# Design review: a nanobody against a glycosyltransferase 2-like domain-containing protein

The starting design was a nanobody (VHH) modelled against an exposed strand and neighbouring helices of its target, a glycosyltransferase 2-like domain-containing protein. All structures and outcomes here are computed predictions, not laboratory findings.

Target sequence: MFLMDVSVIVCARNEQKYIGNCLKNLSNQTVRPEIIVVDGHSTDKTVKIARKYADKIVEDNKKGIADARNIGWKVAKGDIVAYCDADCMPHKDWVKNILRHMNGNVCVFGPLIPYEGKTKTKIGLKVWGHLFLKASSIFGYPCICTANVAFKKSVLKKHPFRYQILEDFDVGNRIRKVGKVRFYNDLYMPISTRRFKEGFHRLAFKYYLLNYLRLKTGKEMKPYF

Starting nanobody: QVQLQESGGGLVQAGGSLRLSCAASERIDSIDFVGWFRQGPGKEREFAAAILIILDQTYYADSVKGRFTISRDNDKNTVYLQMNSLKPDDTAVYYCAALRGKYYKGSPEPEDYDYWGQGTQVTVSS

Co-folded model of the target and the binder:
Amino acid sequence: MFLMDVSVIVCARNEQKYIGNCLKNLSNQTVRPEIIVVDGHSTDKTVKIARKYADKIVEDNKKGIADARNIGWKVAKGDIVAYCDADCMPHKDWVKNILRHMNGNVCVFGPLIPYEGKTKTKIGLKVWGHLFLKASSIFGYPCICTANVAFKKSVLKKHPFRYQILEDFDVGNRIRKVGKVRFYNDLYMPISTRRFKEGFHRLAFKYYLLNYLRLKTGKEMKPYF
Amino acid sequence: QVQLQESGGGLVQAGGSLRLSCAASERIDSIDFVGWFRQGPGKEREFAAAILIILDQTYYADSVKGRFTISRDNDKNTVYLQMNSLKPDDTAVYYCAALRGKYYKGSPEPEDYDYWGQGTQVTVSS
Repeated sequence: MFLMDVSVIVCARNEQKYIGNCLKNLSNQTVRPEIIVVDGHSTDKTVKIARKYADKIVEDNKKGIADARNIGWKVAKGDIVAYCDADCMPHKDWVKNILRHMNGNVCVFGPLIPYEGKTKTKIGLKVWGHLFLKASSIFGYPCICTANVAFKKSVLKKHPFRYQILEDFDVGNRIRKVGKVRFYNDLYMPISTRRFKEGFHRLAFKYYLLNYLRLKTGKEMKPYF
Repeated sequence: QVQLQESGGGLVQAGGSLRLSCAASERIDSIDFVGWFRQGPGKEREFAAAILIILDQTYYADSVKGRFTISRDNDKNTVYLQMNSLKPDDTAVYYCAALRGKYYKGSPEPEDYDYWGQGTQVTVSS
């Protein structure tokens, strides 16, 4: 019996500028994954570009990001499901490193590193995407990000994504109670700085800190404040 | 490797209903798409309906939308096509087809289906 297959899921809406390079890098992995695109009803060339590389393209139900991510693992044939964003450029061994690290874990993730942008922005993303994410794992409340994460599919079947915001942190918090969630440096993901410039990281940090304090005091996670 | 057997065809008056069945030789949840195609007298085979099994996503040709409903029963390894408000133009041989593998947004083309049934005749009298 051969190796478990890895399925990589890219949720995308109007990503024609980025998705081609992302999917090309996925098609050139040293261990070839199944490539799945979950289309958010794109009106640009996103789907046309994705057809060149993807094994499966499906539409989401317009019910938010958690629904789209769940569609992704449901259509996946691999026992391991990985997520990256359309503006990522996975390095050639990214899937191989997922396979290396998945034994003994239910979820693995790694740093986000910039491949473009001004020097100040690149340094900021590097600090956030590496130091913060690593620290969150050390503190026992891992801040996983669906730009760069892999799961055993069996865990997502029991603990699917939910919520329209903080869906990745919520899943991470729930699954850390049933298996190991670990950060690895060689699972790094080159990513565009555009969402960092849009302030996405500040909102994510704010909600992480608020929920970290709630969890430390025995309260349940709260995805909205 | 997947064998498909259609049933439920026959003669019916305009305005009537029929339910076609497509029984699969393997578990239906191991199949990605099941489609229904039809070929009328002197016409080319045309798409009628399809279902992406795992997601229950359904697709219909404009000519049958609102009148036909595709569904499945995993316990019986069967896909159904409920045909209501039948018209003489619906007269055709109806084929069930299955696809396992790659697919893209929308309903697969006939060329993409790997497995085909033998067909069942539906005749709608005026």

Numbering runs sequentially along each chain rather than following an antibody scheme, and residues belong to the nanobody unless marked as the target's.

CDR3 lay along the strand, with backbone-to-backbone hydrogen bonds from Tyr103 to target Asp55 and Ile57, and from Lys105 to target Ile57. Tyr104 rested against target Arg51 and Ile57. Salt bridges joined Lys102 to target Asp55, and Lys105 to target Asp39 and Glu59. From CDR2, Ile54 and Leu55 leaned on the helix carrying target Lys74 and Val75.

## Leu52→Phe + Ile54→Arg

Leu52→Phe + Ile54→Arg was predicted to be severely damaging relative to the starting design. Leu52 had grazed target Val58, and Ile54 had rested on target Val75. The variant could not be placed reliably, perhaps because added bulk or charge suited these valines poorly.

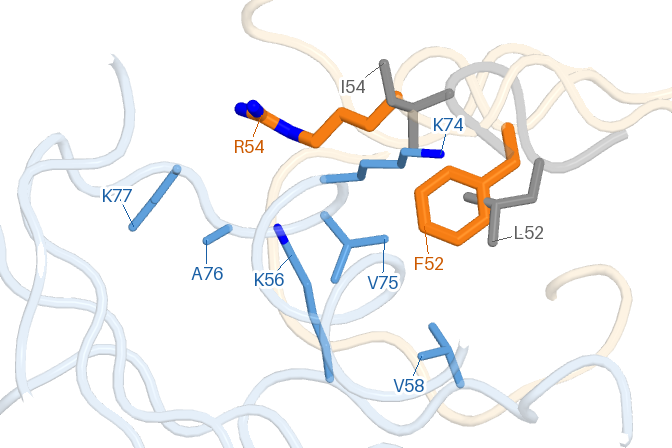
Leu52→Phe + Ile54→Arg near target Val58, Lys74 and Val75, with old side chains gray, new ones orange and target residues blue. Throughout, dashed lines are the polar contacts of just the one model drawn; only those that persist from model to model count as bonds in the text.

## Asp32→Gly + Tyr104→Phe

Asp32→Gly + Tyr104→Phe gave a far poorer predicted binder, with no dependable binding geometry. It removed a CDR1 carboxylate near target Lys56 and the hydroxyl of the ring lying against target Arg51. Either polar group may have mattered.

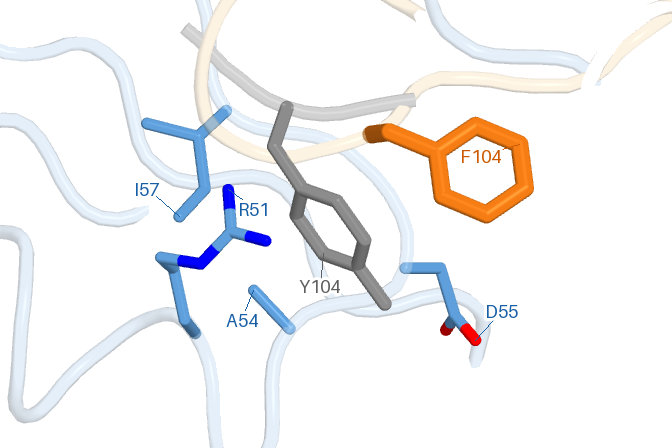
Tyr104→Phe overlaid on the earlier pose, beside target Arg51 and Ile57.

## Leu52→Gly + Leu55→Glu

Leu52→Gly + Leu55→Glu was predicted to destabilize the complex greatly, leaving its arrangement uncertain. Leu55 had covered target Lys74 and Val75. Glutamate could in principle pair with that lysine, but losing both leucines plausibly cost too much nonpolar surface.

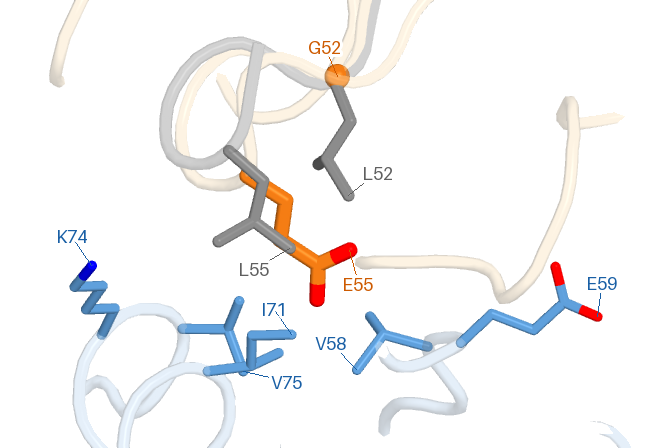
Leu52→Gly + Leu55→Glu overlaid on the earlier pose, with target Val58, Lys74 and Val75.

## Leu55→Ile + Gln57→Arg

Leu55→Ile + Gln57→Arg was predicted to be tolerated, with essentially no change. Where Gln57 had made only glancing contact, Arg57 hydrogen-bonded to target Asn61 and the backbone of target Glu59. Ile55 kept target Lys74 but lost target Val75, and Tyr103 lost target Val58. Gains and losses may have cancelled, and the starting design remained the current lead.

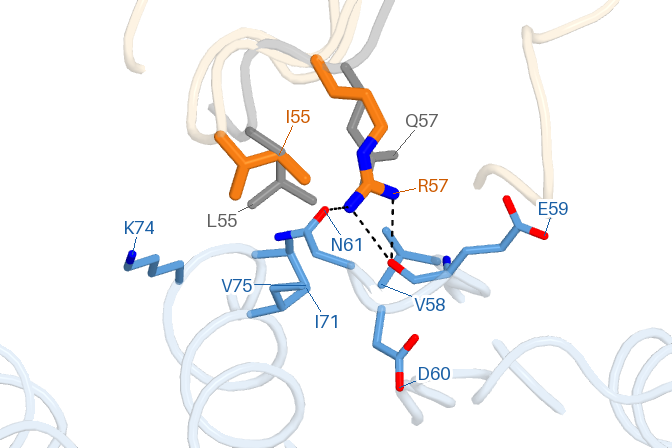
Leu55→Ile + Gln57→Arg beside target Glu59, Asn61, Lys74 and Val75.

## Lys105→Ile + Tyr113→Trp

Lys105→Ile + Tyr113→Trp was predicted to be advantageous and became the current lead. Ile105 gave up the lysine's salt bridges but kept its backbone hydrogen bond, nestling against target Val47, Ile57, Val58 and Glu59. Elsewhere, Gln57 gained a hydrogen bond to target Asn61, while Ile54 loosened from target Val75.

Exposed salt bridges often contribute little because water competes for both charges, so nonpolar packing may have been the better trade. Neither residue at 113 touched the target steadily, but an indirect contribution could not be excluded.

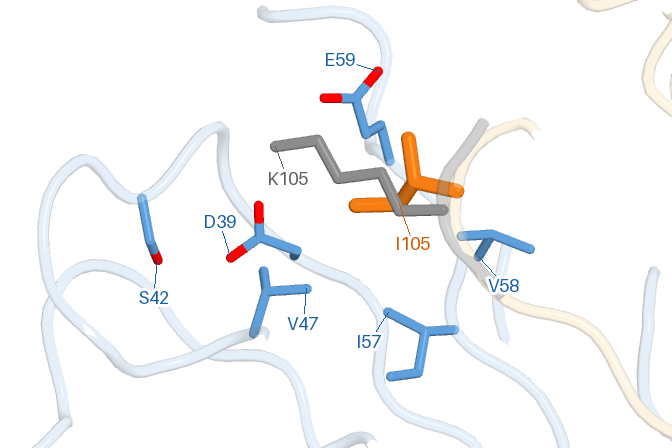
Lys105→Ile among target Asp39, Val47, Ile57 and Glu59.

## Lys102→Asp + Ile105→Thr

With Lys102→Asp + Ile105→Thr, predicted binding fell far below that of the current lead, and no trustworthy placement emerged. Aspartate would face a like charge at target Asp55, formerly a salt-bridge partner, while threonine would offer target Val47 and Ile57 less hydrocarbon.

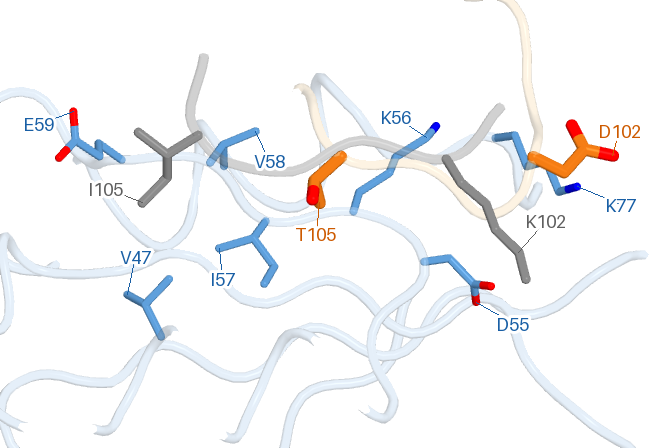
Lys102→Asp + Ile105→Thr overlaid on the earlier pose, near target Val47, Asp55 and Ile57.

## Tyr103→Phe + Pro108→Lys

Tyr103→Phe + Pro108→Lys was predicted to be highly damaging. Tyr103 had lain against target Lys56 and Val58, whereas Pro108 had no lasting contact. The variant's position was too uncertain for contacts to explain the result, though removing a proline may have loosened CDR3.

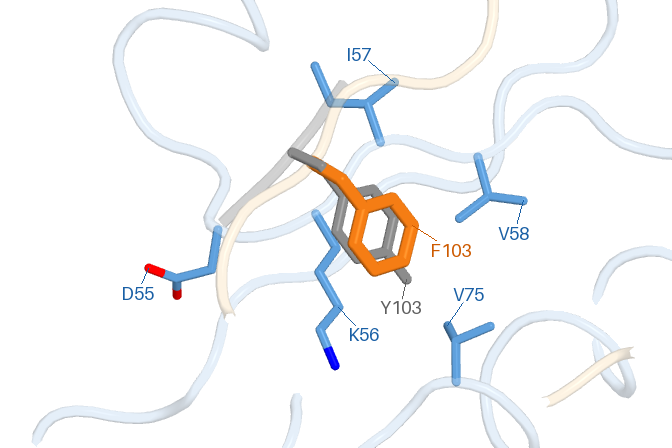
Tyr103→Phe with target Lys56, Val58 and Val75.

## Leu52→Arg + Tyr104→Arg

Leu52→Arg + Tyr104→Arg made a much poorer predicted binder that lacked a settled orientation. In the current lead, Tyr104 hydrogen-bonded to target Arg51 as well as lying against it. Arginine there might be repelled, while Arg52 would bring charge near target Val58.

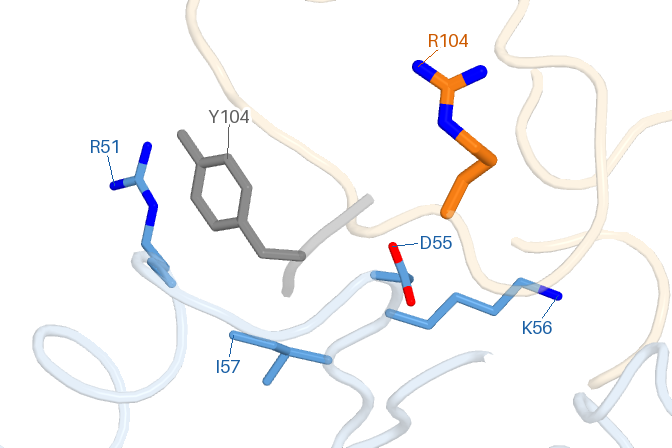
Tyr104→Arg overlaid on the earlier pose, next to target Arg51 and Ile57.

## Leu52→Thr + Leu55→Val + Gly101→Leu

For Leu52→Thr + Leu55→Val + Gly101→Leu, the prediction was strong destabilization, without a credible docked structure. The shorter CDR2 side chains may have fallen short of target Val58, Lys74 and Val75. Alternatively, leucine may have crowded the spot where Gly101 skimmed target Asp55 and Lys56.

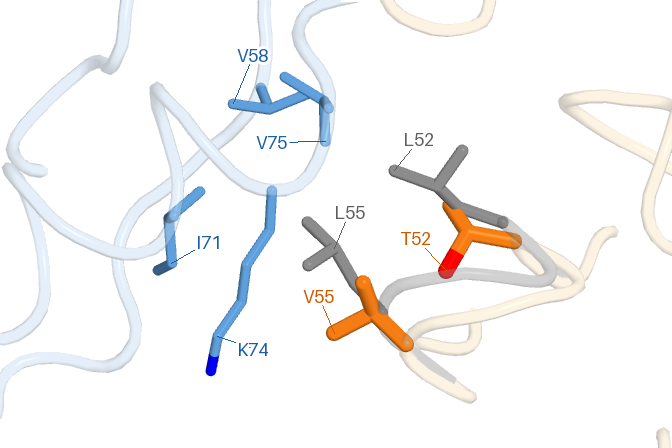
Leu52→Thr + Leu55→Val overlaid on the earlier pose, facing target Val58, Lys74 and Val75.

## Gln57→Leu + Tyr103→Leu + Tyr104→Val

Gln57→Leu + Tyr103→Leu + Tyr104→Val was predicted to do heavy damage, and the interface was left undefined. These aliphatic side chains could not reproduce the hydrogen bonds to target Asn61 and Arg51, and probably covered the strand less well than the aromatic pair.

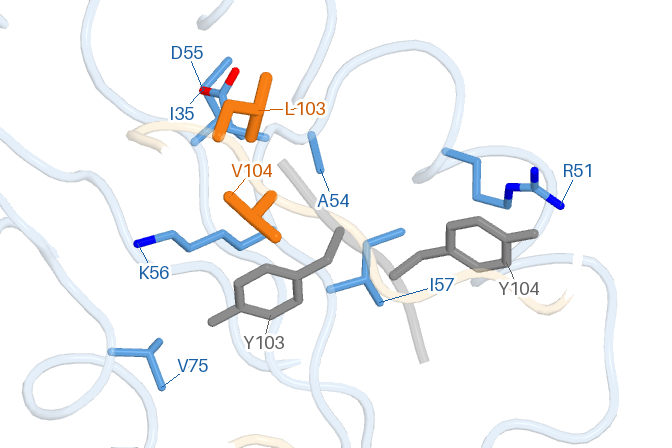
Tyr103→Leu + Tyr104→Val overlaid on the earlier pose, along target Arg51, Lys56 and Ile57.

## Tyr103→Gln + Ile105→Tyr

Tyr103→Gln + Ile105→Tyr sharply destabilized the predicted complex, and no convincing fit was found. Glutamine removed the ring beside target Lys56, and tyrosine may have been too large for the space by target Val47.

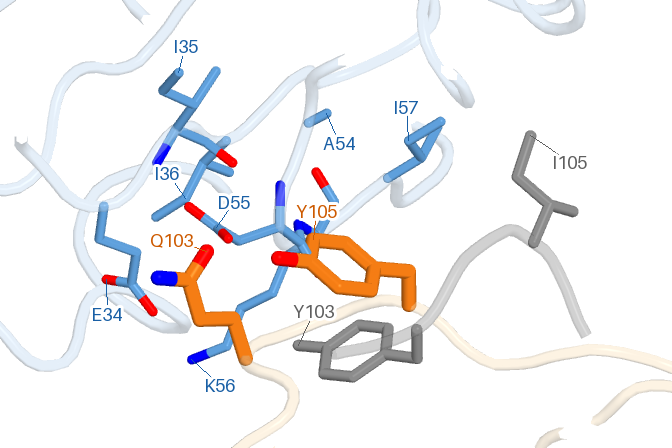
Tyr103→Gln + Ile105→Tyr with target Ile35, Asp55, Lys56 and Ile57.

## Ile54→Ala + Leu55→Ile + Gln57→Arg

Ile54→Ala + Leu55→Ile + Gln57→Arg produced a better predicted binder, and all three substitutions were carried forward. Ala54 sat against target Val75, which Ile54 had by then only brushed, and Ile55 met target Lys74. Arg57 kept the hydrogen bond to target Asn61 and added one to the backbone of target Glu59. Asp32 gained a salt bridge with target Lys56, while Ile105 lost target Val58.

The substitutions at 55 and 57 had been neutral earlier, so the small alanine may have let CDR2 settle closer. The background also differed at 105 and 113, however, so its role was not isolated.

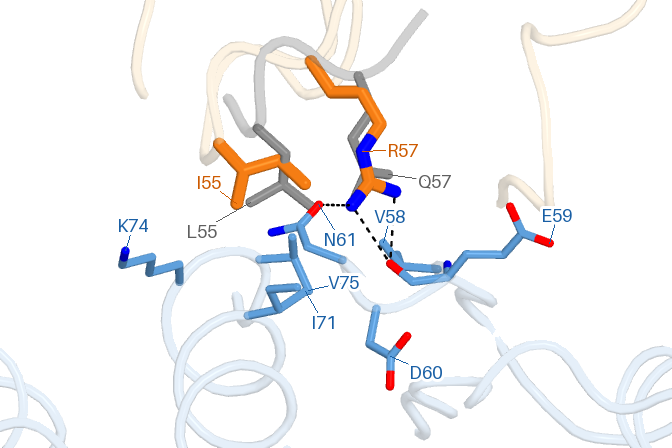
Leu55→Ile + Gln57→Arg near target Glu59, Asn61, Ile71 and Lys74.

## Asp32→Asn + Ala54→Ser + Arg57→Gln

Against the new current lead, Asp32→Asn + Ala54→Ser + Arg57→Gln was predicted to be very damaging. No reliable complex was obtained. Possible causes included losing the charge that paired with target Lys56, setting a hydroxyl against target Val75, and giving up arginine's reach to target Glu59.

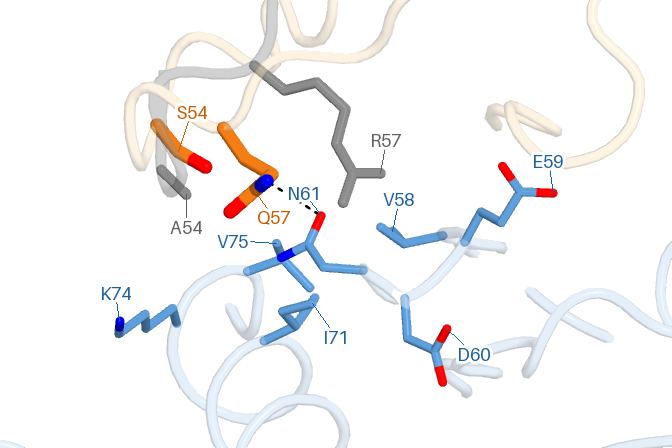
Ala54→Ser + Arg57→Gln beside target Glu59, Asn61 and Val75.

## Leu99→Lys + Tyr103→Phe

Leu99→Lys + Tyr103→Phe was a far poorer predicted binder. Phe103 retained the backbone hydrogen bonds and contact with target Lys56 but lost target Val58, and Ile105 drew away from target Asp39 and Glu59. Position 99 had no persistent contact before or after, so any harm from lysine was presumably indirect, perhaps through loop shape.

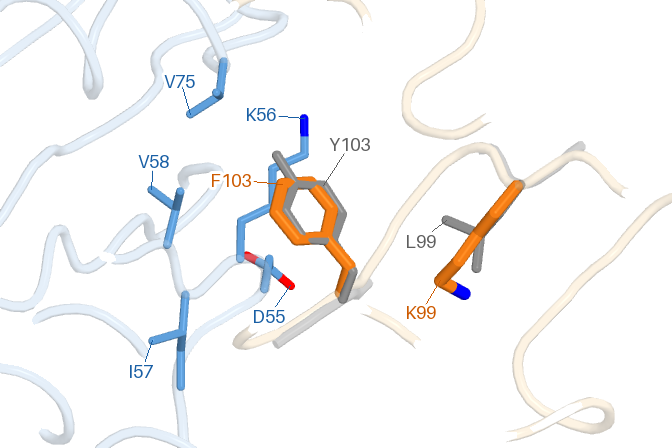
Leu99→Lys + Tyr103→Phe with target Asp55, Lys56, Ile57 and Val58.

## Arg100→Thr + Gly101→Ala

Arg100→Thr + Gly101→Ala was predicted to destabilize the complex markedly. Thr100 gained a backbone hydrogen bond to target Lys77, where arginine had no steady partner. Ala101 only skirted target Asp55 and Lys56, and Ile105 lost target Asp39. These modest shifts did not explain so large a decline.

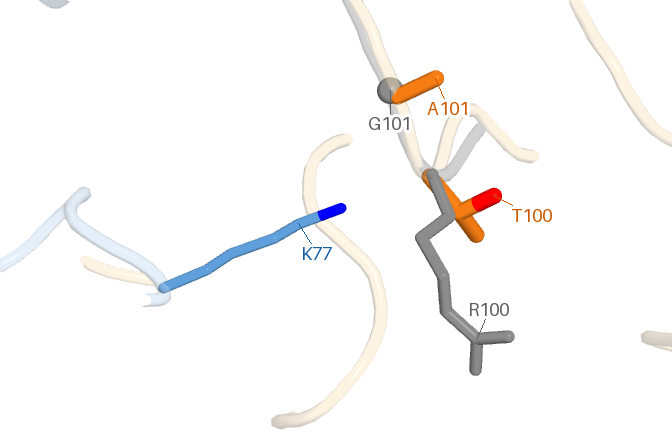
Arg100→Thr + Gly101→Ala near target Lys77.

## Tyr103→Phe + Trp113→Tyr

Tyr103→Phe + Trp113→Tyr was predicted to stabilize the complex and was kept. Phe103 preserved the backbone pairing and contact with target Lys56, while exchanging target Val58 for target Val75, a plausible partner for a less polar ring. The restored Tyr113 made no regular contact.

Phe103 had also appeared in two much poorer variants, which suggested that their other substitutions were responsible or that its value depended on context. Its share of this gain could not be separated from that of Tyr113.

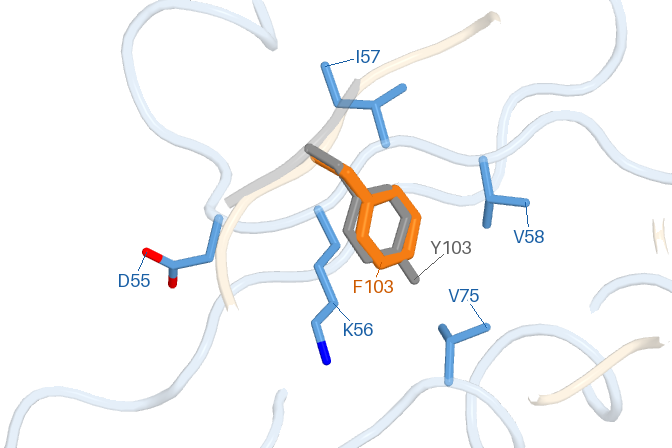
Tyr103→Phe among target Lys56, Ile57, Val58 and Val75.

## The resulting design

The best design carried Ile54→Ala + Leu55→Ile + Gln57→Arg + Tyr103→Phe + Lys105→Ile. It was a far better predicted binder than the start, with a confidently modelled interface.

Final nanobody: QVQLQESGGGLVQAGGSLRLSCAASERIDSIDFVGWFRQGPGKEREFAAAILIAIDRTYYADSVKGRFTISRDNDKNTVYLQMNSLKPDDTAVYYCAALRGKFYIGSPEPEDYDYWGQGTQVTVSS

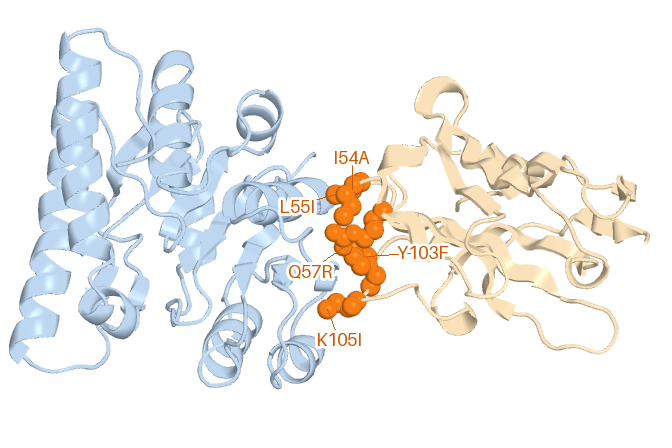
The whole final complex, with the target pale blue, the nanobody pale orange and side chains that differ from the start as orange spheres.

## What the predictions favored

The predictions favored a CDR3 whose backbone paired with target Asp55 and Ile57. Its preferred side chains were a positive Lys102 for target Asp55, an aromatic ring at 103 for target Lys56 and Val75, Tyr104 against target Arg51, and a branched, nonpolar Ile105 by target Val47 and Ile57.

Around this core, they favored a small Ala54 at target Val75, a hydrophobic Ile55 at target Ile71 and Lys74, a long hydrogen-bond donor at 57 for target Glu59 and Asn61, and an acidic Asp32 opposite target Lys56.

Because substitutions came in groups, the warnings are inferences. The predictions disfavored variants that reversed the charge at 102, neutralized Asp32, removed the ring at 103 or replaced Tyr104. They also disfavored every variant that altered Leu52, Leu99, Arg100, Gly101 or Pro108, so a residue with little target contact should not be assumed free to change.